# Edits to a nanobody against acylphosphatase

Target, acylphosphatase: MVAYRVFLSGIVQGVGFRAYTKTLAESYGLDGWVRNMPDGRVEVFVQGDKDTVWDFFKKLSEGPPLSKVELMEIRKEVIRDEERGFSVRY

Starting nanobody, numbered sequentially along the chain: QVQLVESGGGSVQAGGSLRLSCAASGNTDIILAMGWFRQAPGKEREGVAALIGFSGKTYYADSVKGRFTVSLDNAKNTVYLQMNSLKPEDTALYYCAASDTLHLGRMLPPNVYDYWGQGTQVTVSA

Backbone model:
């Protein structure tokens, strides 16, 4: 079990990125959330099996069709037992 | 804490080959990218090659494209640099570096990397 905080920069807001992220995370059975940041970035918290999370990162870096991910910063986080399911956070 | 240990440096004649290895240990779960850098006497440290772990995407300096290949052995947490067709200009101290940050399209600048090895000398004689 690993947990990460992810910050995505580029053309990532207004392109369906949060819906893409939620659907993707649910397909992998990952827990966490995604939100738009005021500075134009997308922030993701994700936890689950390491190999599953790495597959998720690969797909996340591709993004939905109208997006362009220019920077992806990933930082290790502490597992949060209370975070179940995957949601859009505002 | 991440520790990086380079090996495989040495002396070779121009046109020869060397393979560098960099073994990562410690908290390797945070490593997302690894790269190779070099510093010749009197010059700044420059990016040579980099690899993103989860995608396998690679980056190369123009001066080494077609001659050097970076690869990763995930089972051993070890990144390699295969250096072919070596030139005297490739003479430098070679460093392994690792990052917990990605900058897609810009993985060769040294300031993206947080963890560094001690370096291994490569000397290419005419």
């Amino acid at each position: 079990m690993v947990a990460y905080r992810v910050f995505l920069s580029g053309i990532v807001q207004g392109v369906g990125f949060r819906a893409y992220t939620k659907t993707l995370a649910e397909s992998y059975g990952l827990d966490g959330w995604v939100r738009n940041m005021p500075d134009g970035r997308v922030e993701v918290f994700v936890q689950g099996d390491k190999d599953t999370v790495w597959d998720f990162f690969k797909k996340l870096s591709e993004g939905p069709p109208l997006s362009k991910v220019e920077l992806m910063e990933i930082r290790k986080e502490v597992i949060r037992d209370e975070e179940r399911g995957f949601s859009v956070r505002y | 804490q991440v520790q990086l240990v380079e090996s495989g440096g040495g002396s070779v004649q121009a046109g020869g080959s060397l393979r560098l290895s960099c073994a990562a240990s410690g908290n390797t779960d945070i490593i997302l990218a690894m790269g190779w850098f070099r510093q010749a006497p009197g010059k700044e440290r420059e990016g040579v090659a980099a690899l993103i772990g989860f995608s396998g995407k690679t980056y190369y300096a123009d001066s080494v494209k077609g001659r050097f290949t970076v690869s990763l052995d995930n089972a051993k947490n070890t990144v390699y640099l295969q250096m072919n067709s070596l030139k005297p200009e490739d003479t430098a101290l070679y460093y392994c570096a690792a990052s917990d940050t990605l900058h897609l399209g810009r993985m060769l600048p040294p300031n993206v990397y947080d963890y560094w090895g001690q370096g291994t000398q490569v000397t290419v004689s005419a």

All structures and binding effects described here were computed, and none were measured.

## N27K + T101S

Introducing N27K + T101S was predicted to leave binding about the same. In CDR1, Asn27 had grazed target Lys76, and Lys27 found no steady partner. In CDR3, Ser101 lay against target Glu73 as threonine had, so that contact did not need the methyl group. Binder Asp29 lost its salt bridge to target Lys50 but gained contact with Lys76. The starting design remained the baseline.

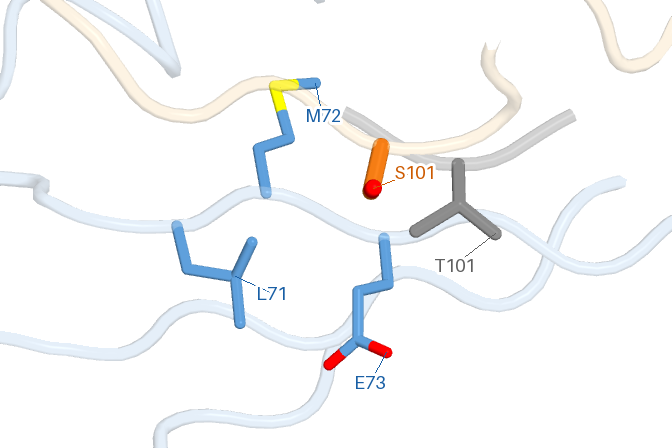
T101S beside target Leu71, Met72 and Glu73, with the old side chain gray, the new one orange and target residues blue. Each close-up shows one of several predicted models, with close polar atoms joined by dashes; the text goes by what most predictions agree on, which may be fewer bonds.

## I30T + G53A

Predicted binding with I30T + G53A improved. Ile30 in CDR1 had rested on target Lys76, whereas the smaller, more polar Thr30 lay along Ile74, Arg75 and Lys76, perhaps better suiting that partly charged strand. Ala53 in CDR2, like glycine, only brushed target Trp54. Binder Leu32 gained nonpolar contact with target Trp54 and Met72, and binder Asp29 again traded its Lys50 salt bridge for contact with Lys76. Both edits entered the baseline, their contributions unseparated.

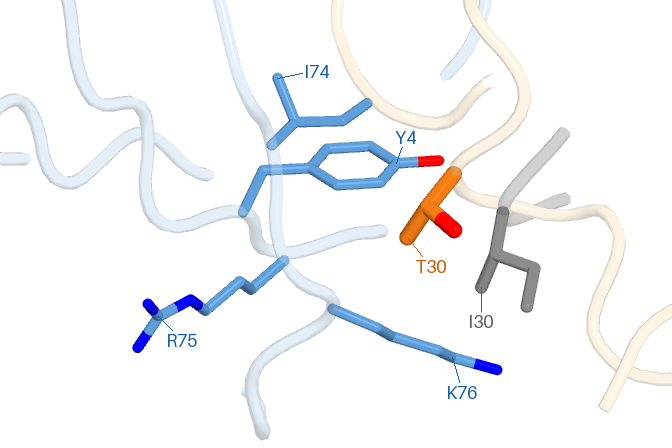
I30T with target Tyr4, Ile74, Arg75 and Lys76.

## D100W + L102P

When the binder took on D100W + L102P, the result was a large predicted loss of binding. In the baseline, CDR3 residues Asp100 and Leu102 made backbone hydrogen bonds with target Ile74 and Met72, respectively. The mutant could not be placed reliably. Proline lacks an amide hydrogen and restricts the backbone, which may have disrupted this pairing, though the bulky tryptophan could also have contributed. Neither edit was kept.

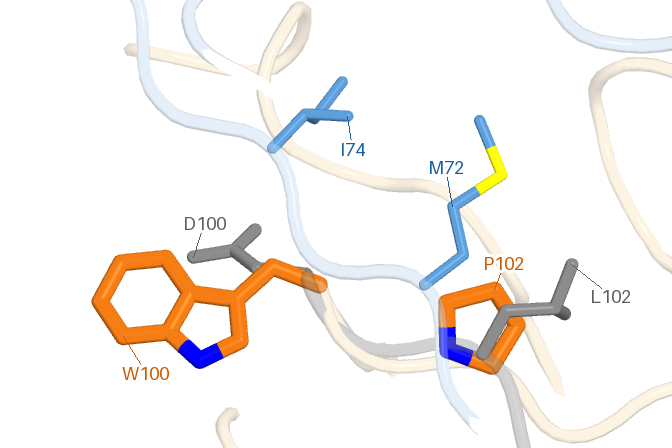
L102P and D100W laid onto the baseline pose, with target Met72 and Ile74.

## F54Q + L102F

For F54Q + L102F, the model expected binding to fall sharply. Binder Phe54 in CDR2 had nestled among target Trp54, Phe57, Lys58 and Ser61 on a helix and Met72 on the adjoining strand. Polar glutamine seemed a poor replacement for a ring in that largely nonpolar patch. However, the backbone-bonded Leu102 changed too, and no dependable pose emerged to distinguish the effects. The baseline stood.

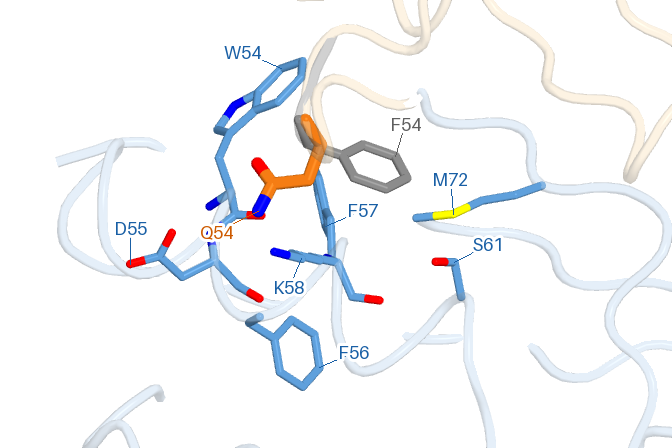
F54Q laid onto the baseline pose, with target Trp54, Phe57, Lys58, Ser61 and Met72.

## T101S + M107E

The binder bearing T101S + M107E was predicted to engage the target more tightly than the baseline did. Thr101 had leaned on target Leu71, while Ser101 only skimmed Leu71, Met72 and Glu73. Neither methionine nor glutamate at CDR3 position 107 made steady contact, and binder Asp100 lost its backbone bond to target Ile74. These contacts did not explain the gain. Both edits were carried forward.

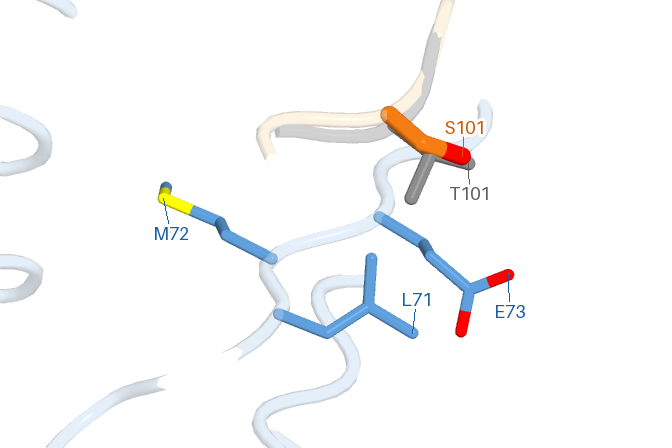
T101S with target Leu71, Met72 and Glu73.

## D29A + L104I

Introducing D29A + L104I left predicted binding roughly intact. Ala29 gave up the salt bridge that Asp29 now made with target Lys76, but retained the backbone hydrogen bond to Tyr4. In CDR3, Ile104 preserved leucine's contact with target Val69 and backbone bond to Glu70, and also pressed against Glu70. The salt bridge may have mattered little, or the added contact may have offset its loss. The baseline was unchanged.

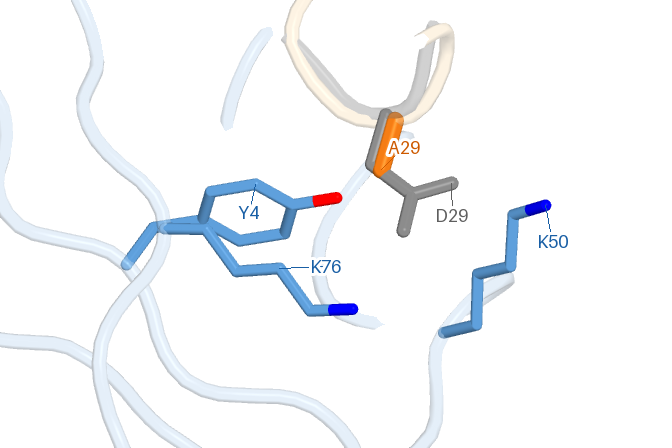
D29A with target Tyr4, Lys50 and Lys76.

## T30H + F54L

Modelled binding with T30H + F54L worsened greatly. Thr30 had sat against target Ile74, and binder Phe54 had occupied the patch between the helix and Met72. The mutant had no trustworthy placement. Leucine preserved nonpolar character without the broad, flat ring, hinting that shape mattered here, although the larger His30 could equally have been responsible. Both edits were dropped.

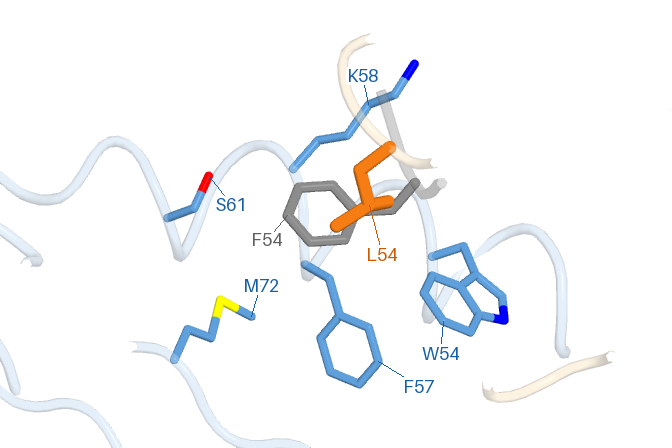
F54L with target Trp54, Phe57, Lys58, Ser61 and Met72.

## S55G + L102M

With S55G + L102M in the binder, the computed result was a large loss of binding. Ser55 in CDR2 had rested against target Lys58, which Gly55 scarcely reached. Met102 kept the backbone bond to target Met72 and added side-chain contact with it. Binder Asp100 regained its bond to target Ile74, and binder Ser101 settled against Glu73. The contacts poorly explained the loss, though glycine may have loosened the loop beside Phe54. The baseline was retained.

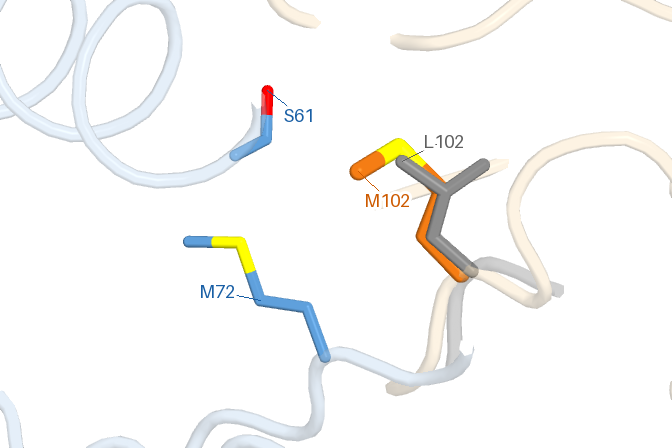
L102M with target Ser61 and Met72.

## A53T + D100H

For A53T + D100H, the model expected binding to rise. Thr53 made firm contact with target Trp54, which alanine had only brushed. His100, like aspartate, stayed at the fringe of target Met72, Glu73 and Ile74. Better filling beside the tryptophan was one plausible cause, and removing a negative charge near Glu73 was another. The pair joined the baseline.

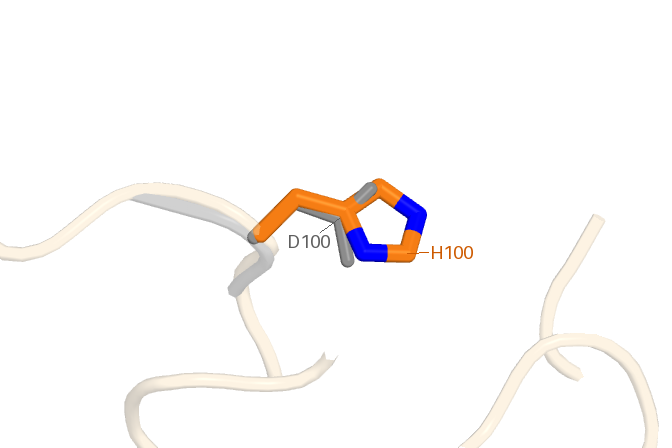
D100H, with no target residue close enough to be drawn.

## S101I + L102Y + H103N

The binder bearing S101I + L102Y + H103N was predicted to engage the target far less tightly than the baseline did. Ile101 lay against target Leu71 and Glu73 more closely than serine had, and Tyr102 retained the backbone bond to Met72. His103 had covered target Leu71, whereas Asn103 only grazed it and Glu70. Losing that ring or replacing Leu102 may have outweighed the new contacts. None of the edits was kept.

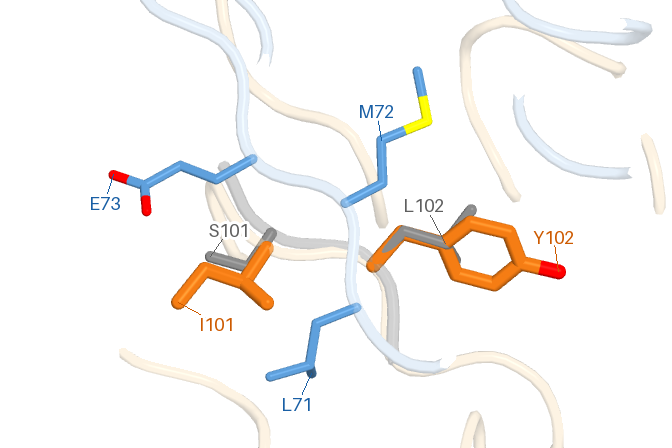
L102Y and S101I with target Leu71, Met72 and Glu73.

## A33L + L104M + V112S

Introducing A33L + L104M + V112S raised predicted binding. Met104 kept leucine's contacts with target Val69 and Glu70, including the backbone bond, and its longer, flexible side chain also reached Ser61 on the helix. Positions 33 in CDR1 and 112 in CDR3 had no steady target contact before or after. Methionine's reach offered the most direct explanation, but indirect effects on the loops remained possible. All three edits entered the baseline.

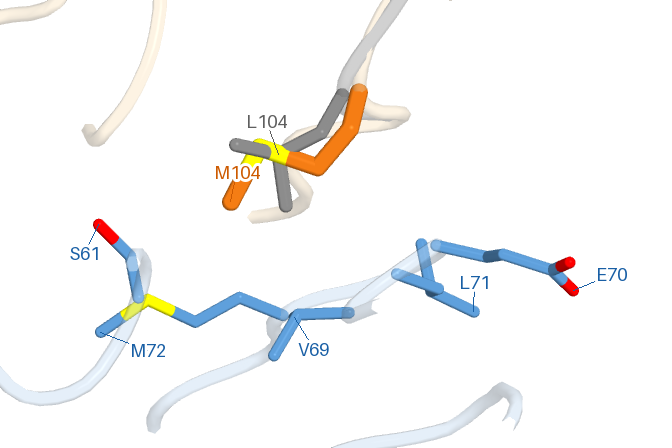
L104M with target Ser61, Val69, Glu70, Leu71 and Met72.

## L32Y + S55N + H103F

Predicted binding with L32Y + S55N + H103F worsened severely. Binder Leu32 had contacted target Met72 and Ile74, Ser55 had met target Lys58, and His103 had covered target Leu71. With all three CDRs altered, the model could not settle on a pose. Tyrosine may have crowded the nonpolar space that leucine occupied, but no edit could be singled out. The baseline stood.

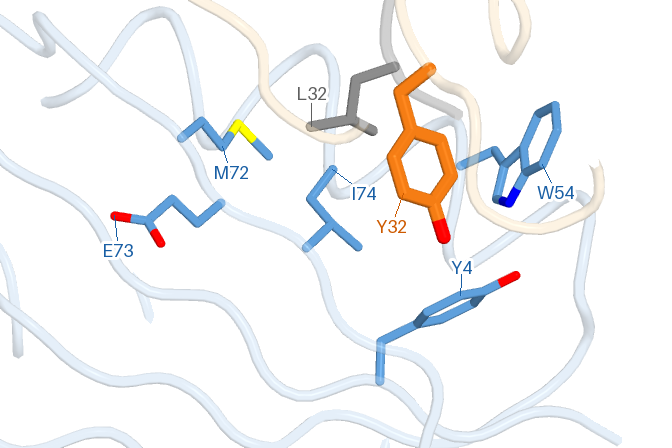
L32Y with target Tyr4, Trp54, Met72 and Ile74.

## T53F + M104Q

When the binder took on T53F + M104Q, the result was little change in predicted binding. Despite its size, Phe53 touched target Trp54 less than threonine had, while binder Leu32 gained contact with that ring. Gln104 replaced methionine's close packing with hydrogen bonds to the backbone of target Ser61 and Val69, and kept the Glu70 backbone bond. A long polar side chain therefore appeared workable there. The edits were not adopted.

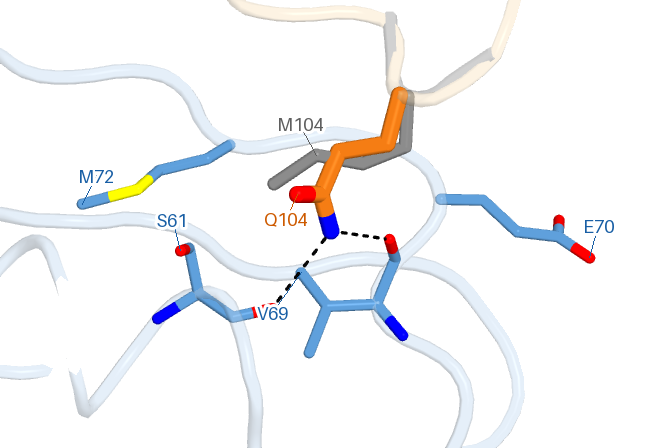
M104Q with target Ser61, Val69, Glu70 and Met72.

## L32Y + F54Y + L102F

For L32Y + F54Y + L102F, the model expected binding to fall steeply. Binder Leu32, Phe54 and Leu102 had all met target Met72, the first two by close packing and the last through its backbone. No reliable pose was found. Two new rings and an added hydroxyl may have overfilled this shared region, although the added hydroxyl on Tyr54 was never examined alone. The baseline was kept.

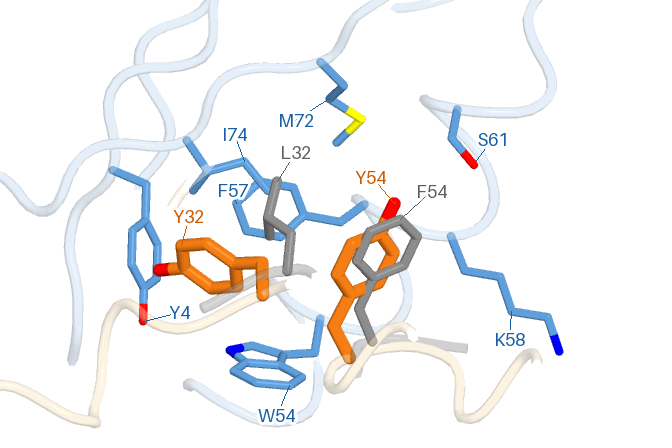
F54Y and L32Y with target Tyr4, Trp54, Phe57, Met72 and Ile74.

## L32W + S55F + S101Q

The binder bearing L32W + S55F + S101Q was predicted to hold the target far more weakly than the baseline did. Trp32 left target Met72, spread across Tyr4, Trp54, Phe57 and Ile74, and hydrogen-bonded to the Ile74 backbone. Phe55 still met target Lys58, Gln101 lay against Glu73, and binder Leu102 gained side-chain contact with Met72.

However, binder Asp29 lost its hydrogen bond to target Tyr4, Thr30 left target Ile74, and Phe54 left target Ser61. The larger side chains may have won their contacts by displacing established ones. All three edits were discarded.

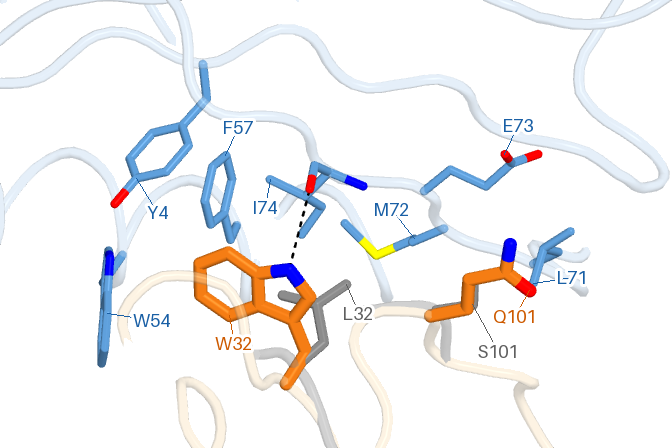
L32W and S101Q with target Tyr4, Trp54, Phe57, Glu73 and Ile74.

## L32P + L102G

Introducing L32P + L102G lowered predicted binding. Pro32 retained leucine's contact with target Ile74 but lost Met72. Gly102 kept the backbone bond to Met72 without any side chain. Binder Phe54, Ser101 and Met104 gained contact with target Ile74, Leu71 and Met72, respectively. These shifts apparently failed to compensate for the two leucines, which may have helped shape their loops. The baseline did not change.

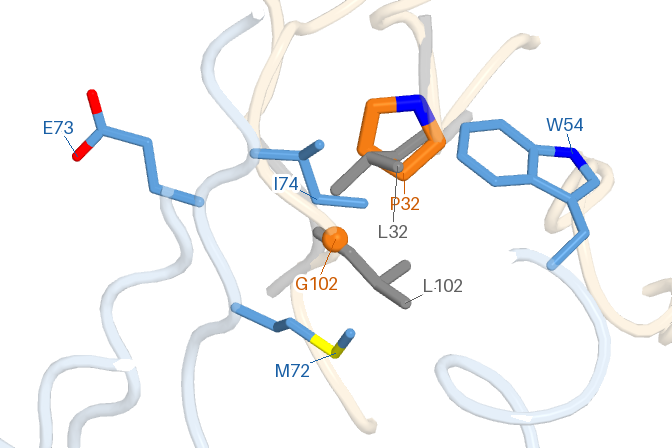
L32P and L102G with target Trp54, Met72, Glu73 and Ile74.

## The resulting design

Best design overall: QVQLVESGGGSVQAGGSLRLSCAASGNTDTILLMGWFRQAPGKEREGVAALITFSGKTYYADSVKGRFTVSLDNAKNTVYLQMNSLKPEDTALYYCAASHSLHMGRELPPNSYDYWGQGTQVTVSA

This nanobody carried I30T + A33L + G53T + D100H + T101S + L104M + M107E + V112S. It was predicted to bind far better than the starting design, with a confidently modelled interface.

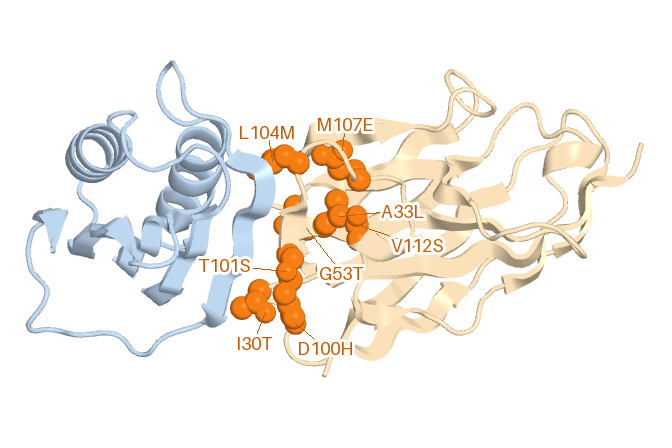
The whole final complex, with the target pale blue, the binder pale orange and side chains differing from the start as orange spheres.

## What the predictions favored

The predictions favored a binder spanning the target's Val69 to Lys76 strand and the helix around Trp54. Binder Phe54 lay between them, with Leu32 against target Met72 and Ile74. In CDR3, positions 102 and 104 bonded to the backbone of target Met72 and Glu70, and His103 covered Leu71. Every mutant replacing Leu32, Phe54, Ser55, Leu102 or His103 fared worse, though always with accompanying edits.

Around this core, the favored designs had compact threonines at 30 and 53, a small serine at 55 against target Lys58, and a flexible methionine at 104 reaching Ser61. Glutamine at 104 also appeared acceptable. Asp29 bonded to target Tyr4 through its backbone, and its salt bridge seemed dispensable.

The predictions argued against large aromatics at 32 or 102, proline at either position, and removing or altering the Phe54 ring. Extra contacts did not reliably mean better predicted binding, particularly when established ones were displaced.